User: The target is acyl carrier protein: MDERFLKVTAIISEQLDVDIEKITLETSLIDDLEADSLDVVELIMAFEDEFGTKIDETALENIQTVDDIINAIS
The starting design is a 92-residue minibinder: SRMVRQLLEKIKEKLKYEPRIIARLEELLPKFEDPHVKMLFLKGVSIFVDRVIARNGGSLEFSQEDVEEVLSIAEKLFSKVKAHEERMAAAQ
Where do they meet?

Reply: Mainly through helices 3 and 4 of the binder. They cover a hydrophobic patch formed by the target's Leu38, Val41, Ile44, Met45 and Leu60, bordered by its acidic Asp36, Glu42, Glu48, Asp49 and Glu57. All structures and outcomes here are computed predictions, not experimental measurements.

User: What does Gly44→Asn do in the binder's helix 3?

Reply: This variant is predicted to bind far more weakly. The glycine only grazes target Ser37 and Val41. Asparagine presses against Val41, and binder Lys43 loses its hold on target Ile44 and Leu60. The added side chain may disturb how the helix sits. The starting design remains the parent sequence.

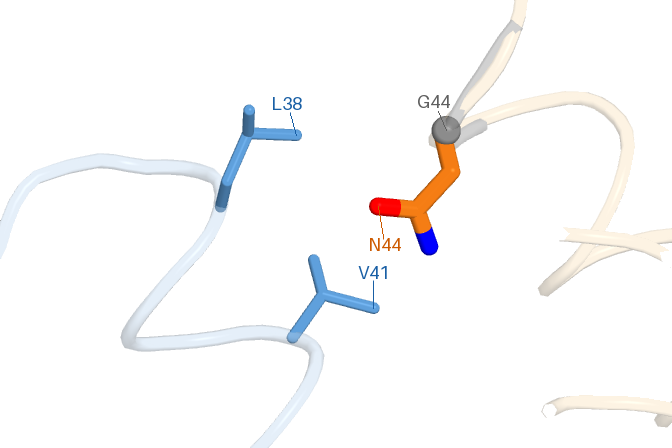
Gly44→Asn near target Leu38 and Val41, with the old binder laid onto the new pose, the old residue gray, the new one orange and target residues blue. Each close-up shows one of several predicted models, with close polar atoms joined by dashes; the text follows the consensus of the predictions, so the two can differ.

User: And Ala23→Glu, in helix 2?

Reply: Predicted binding is essentially unchanged. Neither residue makes a lasting contact with the target, which probably explains the tolerance. Binder Ser1 gains a hydrogen bond to target Glu57 without evident benefit, and alanine stays.

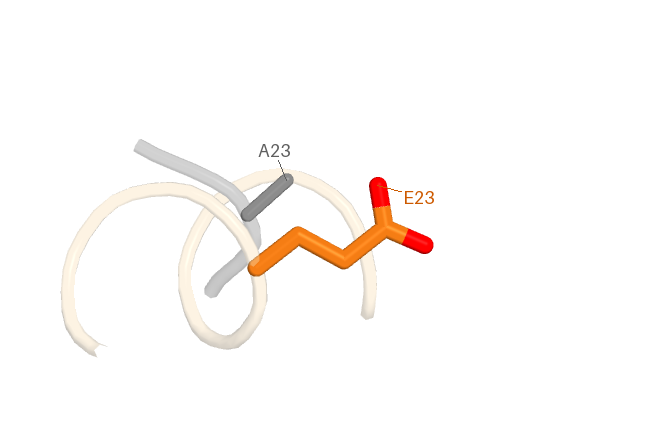
Ala23→Glu, with no target residue close enough to draw.

User: How does Leu40→Tyr fare in helix 3?

Reply: The modelled interface holds level. Leucine lies against target Ile44 and Leu60, whereas tyrosine contacts Ile44, Met45 and Glu48 and hydrogen-bonds to that glutamate. Binder His36 meanwhile loses its own bond to Glu48, so this looks like an exchange of contacts. Leucine is retained.

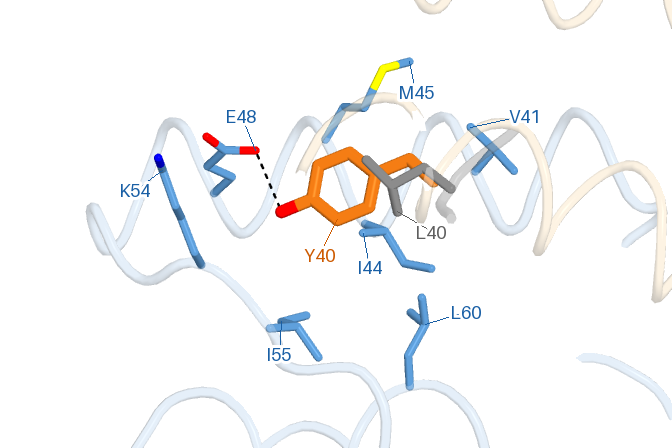
Leu40→Tyr among target Ile44, Met45, Glu48 and Leu60.

User: What about Tyr17→His, in a loop?

Reply: It is predicted to bind about as tightly as the parent sequence and is not adopted. Neither ring engages the target steadily, so their different chemistry presumably has little to act on.

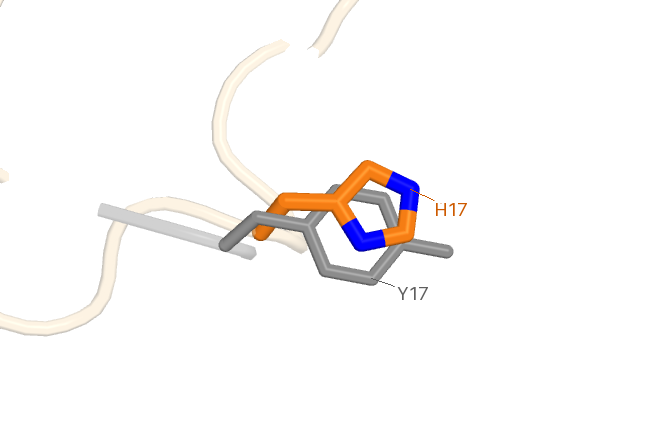
Tyr17→His, with no target residue within drawing range.

User: What happens with Met39→Asn in helix 3?

Reply: There is no appreciable change in predicted affinity. Both side chains rest on target Glu57, and the amide adds a hydrogen bond to it. Such a bond competes with water, which may explain the lack of gain. Methionine stays.

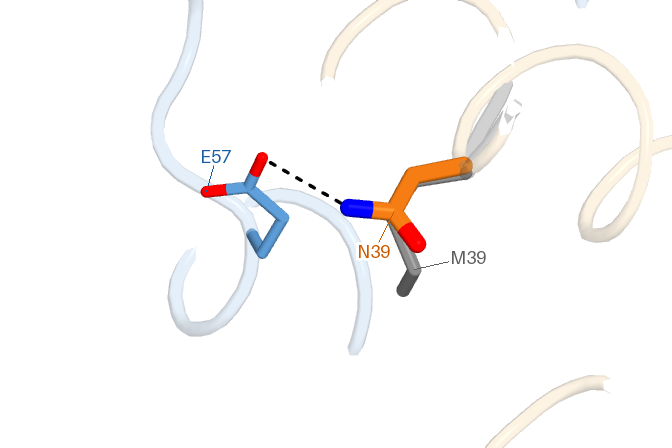
Met39→Asn beside target Glu57.

User: And Leu77→Pro, in helix 4?

Reply: The modelled interface deteriorates sharply, so leucine is kept. It covers target Leu38 and Val41, while proline hardly reaches Leu38, and binder Lys43 also loses packing. Proline lacks the backbone NH needed for helical hydrogen bonding, so it probably distorts the helix as well as removing hydrophobic contact.

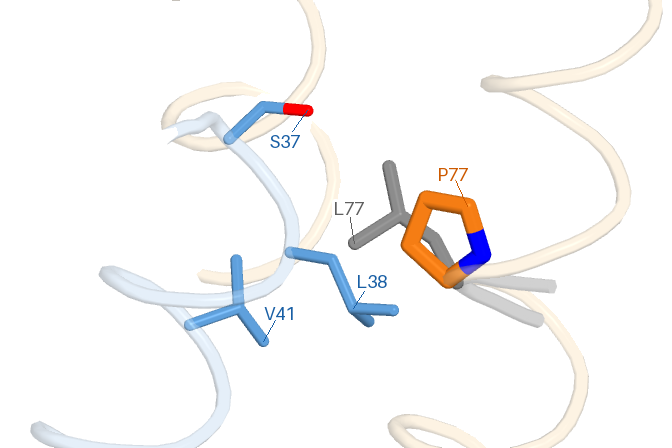
Leu77→Pro opposite target Ser37, Leu38 and Val41.

User: What does Gly44→Glu do?

Reply: Predicted binding stays about the same, though the pose shifts. Unlike glycine, glutamate leans on target Leu38 and Val41, close to the like charge of Glu42. Binder Met39 and Leu40 lose contacts, while binder Lys43 and Arg51 gain salt bridges to target Glu57 and Asp36, respectively. These may offset the cost, and size alone evidently cannot explain the asparagine result. Glycine remains.

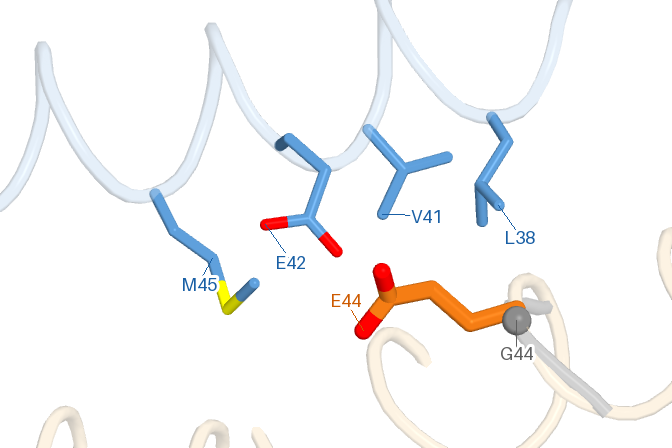
Gly44→Glu near target Leu38, Val41, Glu42 and Met45, with the old binder laid onto the new pose.

User: How about Phe48→Tyr in helix 3?

Reply: The modelled interface neither improves nor deteriorates. Both rings merely brush target Ser37, and the added hydroxyl finds no partner on the target. The substitution is not carried forward.

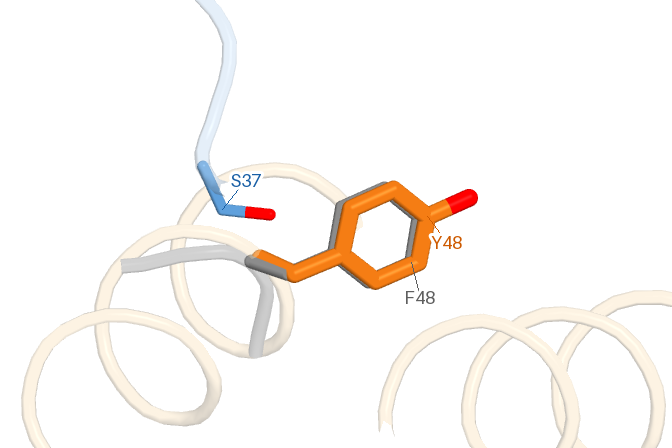
Phe48→Tyr next to target Ser37.

User: What about Lys80→His in helix 4?

Reply: Expected affinity is much the same, and lysine stays. Histidine preserves the packing against target Leu38 and Glu42 but replaces the salt bridge to Glu42 with a hydrogen bond. A full positive charge therefore seems dispensable here.

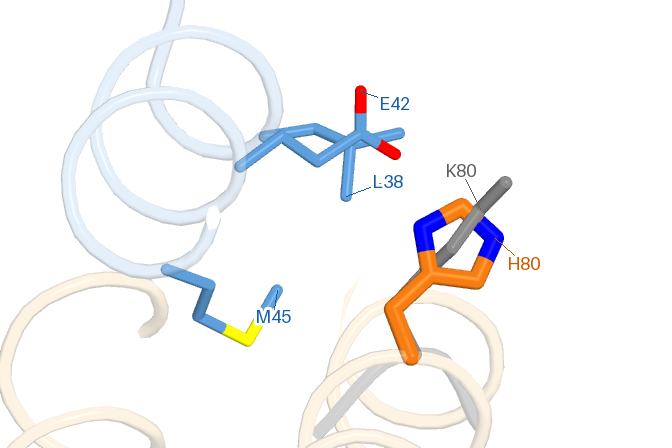
Lys80→His with target Leu38, Glu42 and Met45.

User: And Phe48→Gln?

Reply: This variant is predicted to bind more tightly and becomes the parent sequence. Glutamine has only marginal contact with target Ser37, just as phenylalanine does, but the backbone of binder Gly44, one turn away, now hydrogen-bonds to that serine. A slimmer, flexible polar side chain may let the helix settle in a way that neither aromatic ring allows.

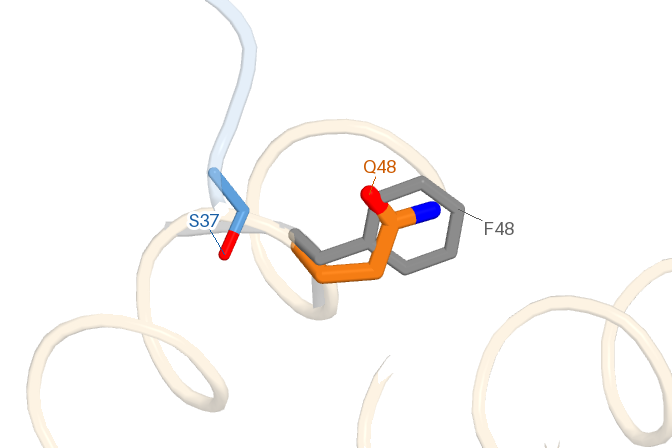
Phe48→Gln next to target Ser37.

User: What does Met3→Arg do in helix 1?

Reply: Against the new parent sequence, predicted binding is level. Arginine keeps methionine's contact with target Glu57 and adds a hydrogen bond to Thr58, but forms no salt bridge. Placing a positive charge near an acid does not guarantee a gain, and methionine is kept.

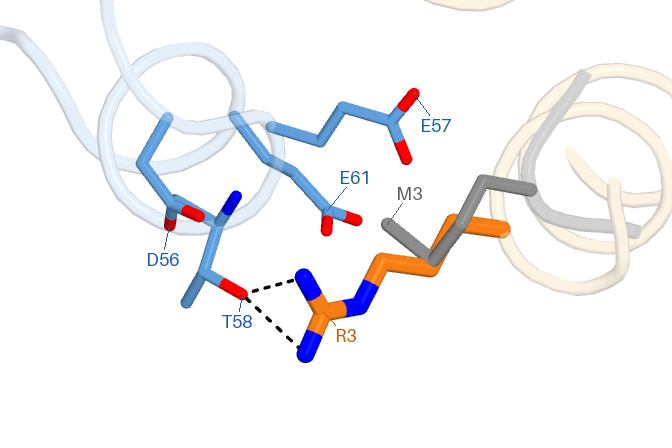
Met3→Arg near target Asp56, Glu57, Thr58 and Glu61.

User: And Arg87→Lys in helix 4?

Reply: It makes little difference to the modelled interface. Either basic side chain forms a salt bridge with target Asp49, so they appear interchangeable. Arginine remains.

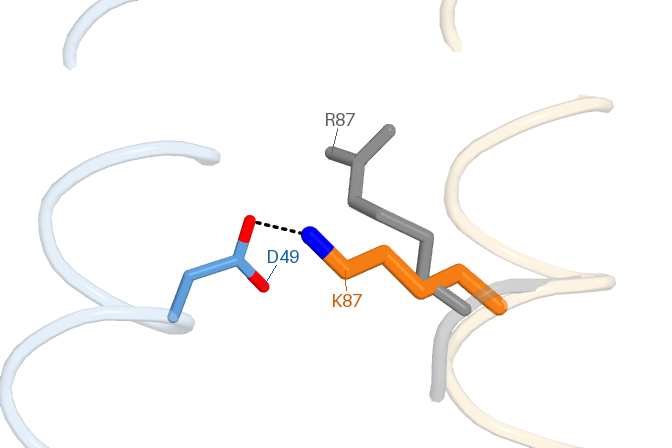
Arg87→Lys facing target Asp49.

User: How does His36→Trp fare in helix 3?

Reply: Computed affinity is comparable, and the variant is set aside. Histidine hydrogen-bonds to target Glu48 and lies against Glu48, Lys54 and Ile55. Tryptophan spreads over target Ile44, Glu48, Lys54 and Leu60 and bonds to the Ile55 backbone. However, binder Lys43 loses its contact with target Ile44 and its bond to the Leu60 backbone, so gains and losses may cancel.

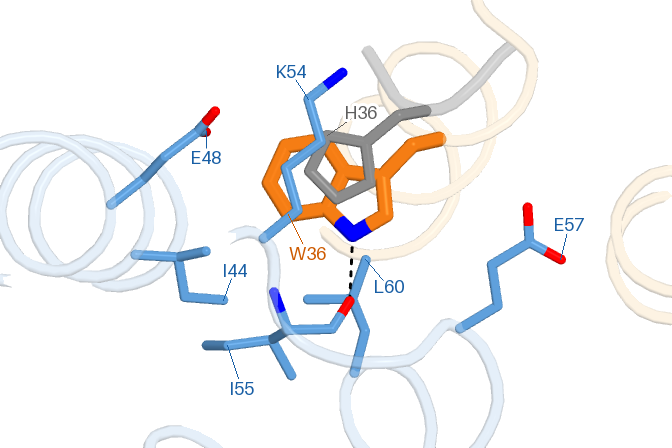
His36→Trp among target Ile44, Glu48, Lys54, Ile55 and Leu60.

User: What about Val81→Tyr in helix 4?

Reply: It is predicted to bind much more weakly. Valine touches target Met45, and tyrosine reaches Val41 too. Yet the bond from binder Gly44 to target Ser37 disappears, as do the links from binder Lys43 to target Ile44 and the Leu60 backbone. The large ring plausibly acts as a wedge that unseats helix 3. Valine stays.

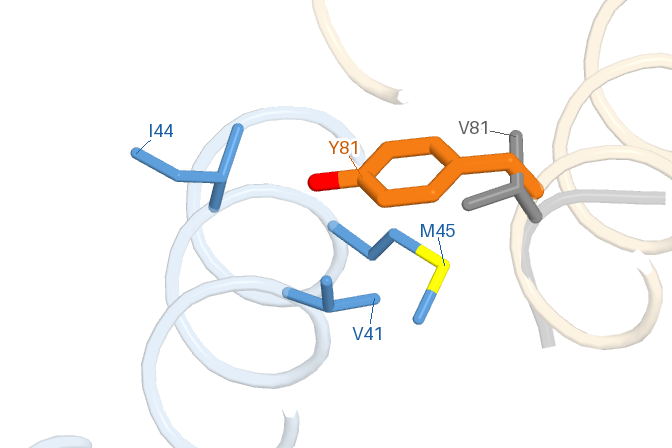
Val81→Tyr opposite target Val41, Ile44 and Met45.

User: What happens with His36→Ser?

Reply: The modelled interface improves, and serine joins Gln48 in the parent sequence. It gives up histidine's contacts with target Glu48 and Ile55, keeping only Lys54. Elsewhere, binder Ser1 hydrogen-bonds to target Glu57, and binder Met3 and Asp34 settle against target Thr58 and Lys54, respectively. A small residue may let its neighbours fit better than histidine or tryptophan does, though serine's own contacts do not explain the gain.

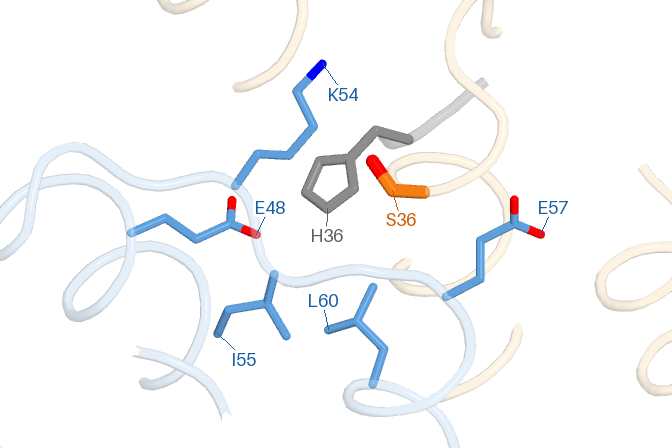
His36→Ser near target Glu48, Lys54, Ile55 and Glu57.

User: And Leu77→Met?

Reply: Predicted binding holds steady, and leucine is retained. Methionine covers the same target residues, Leu38 and Val41, and extends to Ser37, whose hydrogen bond passes from the binder's Gly44 backbone to its Gln48. Taken with proline, this suggests that the position needs a hydrophobic residue suited to a helix.

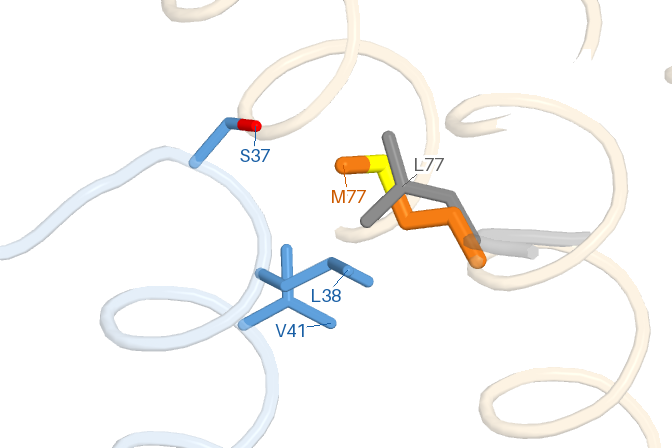
Leu77→Met opposite target Ser37, Leu38 and Val41.

User: What does His84→Ile do in helix 4?

Reply: The modelled interface deteriorates greatly, so histidine stays. Both residues contact target Met45, but isoleucine cannot supply the hydrogen bond to target Glu48. Binder Gly44 also loses its bond to target Ser37, and binder Asp34 its packing on target Lys54. With binder His36 already replaced, the glutamate may be left without a polar partner across the interface.

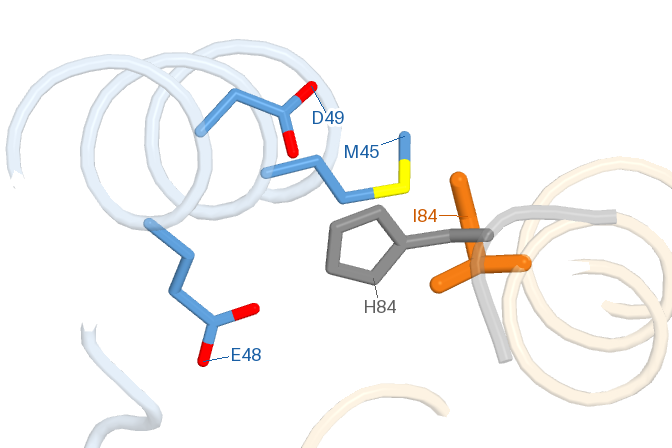
His84→Ile with target Met45, Glu48 and Asp49.

User: How about Ser1→Trp, at the binder's N-terminus?

Reply: This variant is predicted to bind more weakly and is dropped. Serine hydrogen-bonds to target Glu57, whereas tryptophan only skims it. The likely cost is a lost polar contact with no real packing in return.

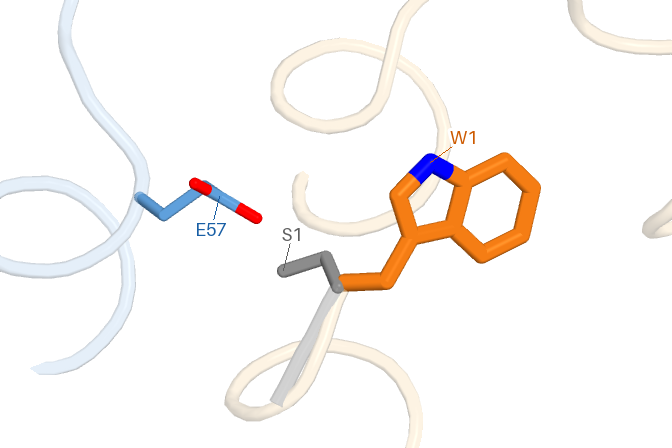
Ser1→Trp beside target Glu57.

User: Which design comes out best overall?

Reply: The one carrying Phe48→Gln and His36→Ser, which is predicted to bind far more tightly than the starting design, with a confidently modelled interface.
Its sequence is: SRMVRQLLEKIKEKLKYEPRIIARLEELLPKFEDPSVKMLFLKGVSIQVDRVIARNGGSLEFSQEDVEEVLSIAEKLFSKVKAHEERMAAAQ

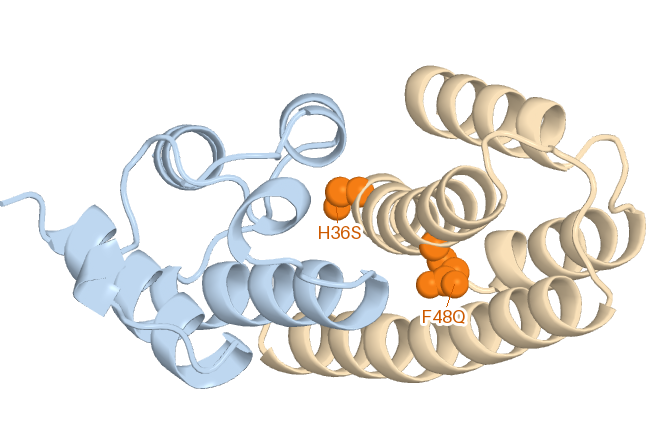
The whole final complex, with the target pale blue, the binder pale orange and the substituted Ser36 and Gln48 side chains as orange spheres.

User: So what does this target want from a binder?

Reply: The predictions favor a hydrophobic centre with polar partners around it. In the centre, binder Leu40 covers target Val41, Ile44, Met45 and Leu60; binder Ile47 meets target Ile30, Ser37 and Val40; and leucine or methionine at binder position 77 covers target Leu38 and Val41.

Around these, they favor binder His84 bonding to target Glu48, lysine or histidine at binder position 80 for target Glu42, and binder Ser1 for target Glu57. Binder Lys43 bonds to the target backbone at Leu60, Glu61 and Ile63, and the backbone of binder Gly44 to target Ser37. At binder positions 36 and 48, serine and glutamine respectively do better than aromatic rings, apparently by helping other contacts form.

In the binder, the predictions argue against asparagine at 44, proline at 77, tyrosine at 81, isoleucine at 84 and tryptophan at 1. A larger side chain often adds contacts of its own while displacing others, so each substitution is best judged across the whole interface.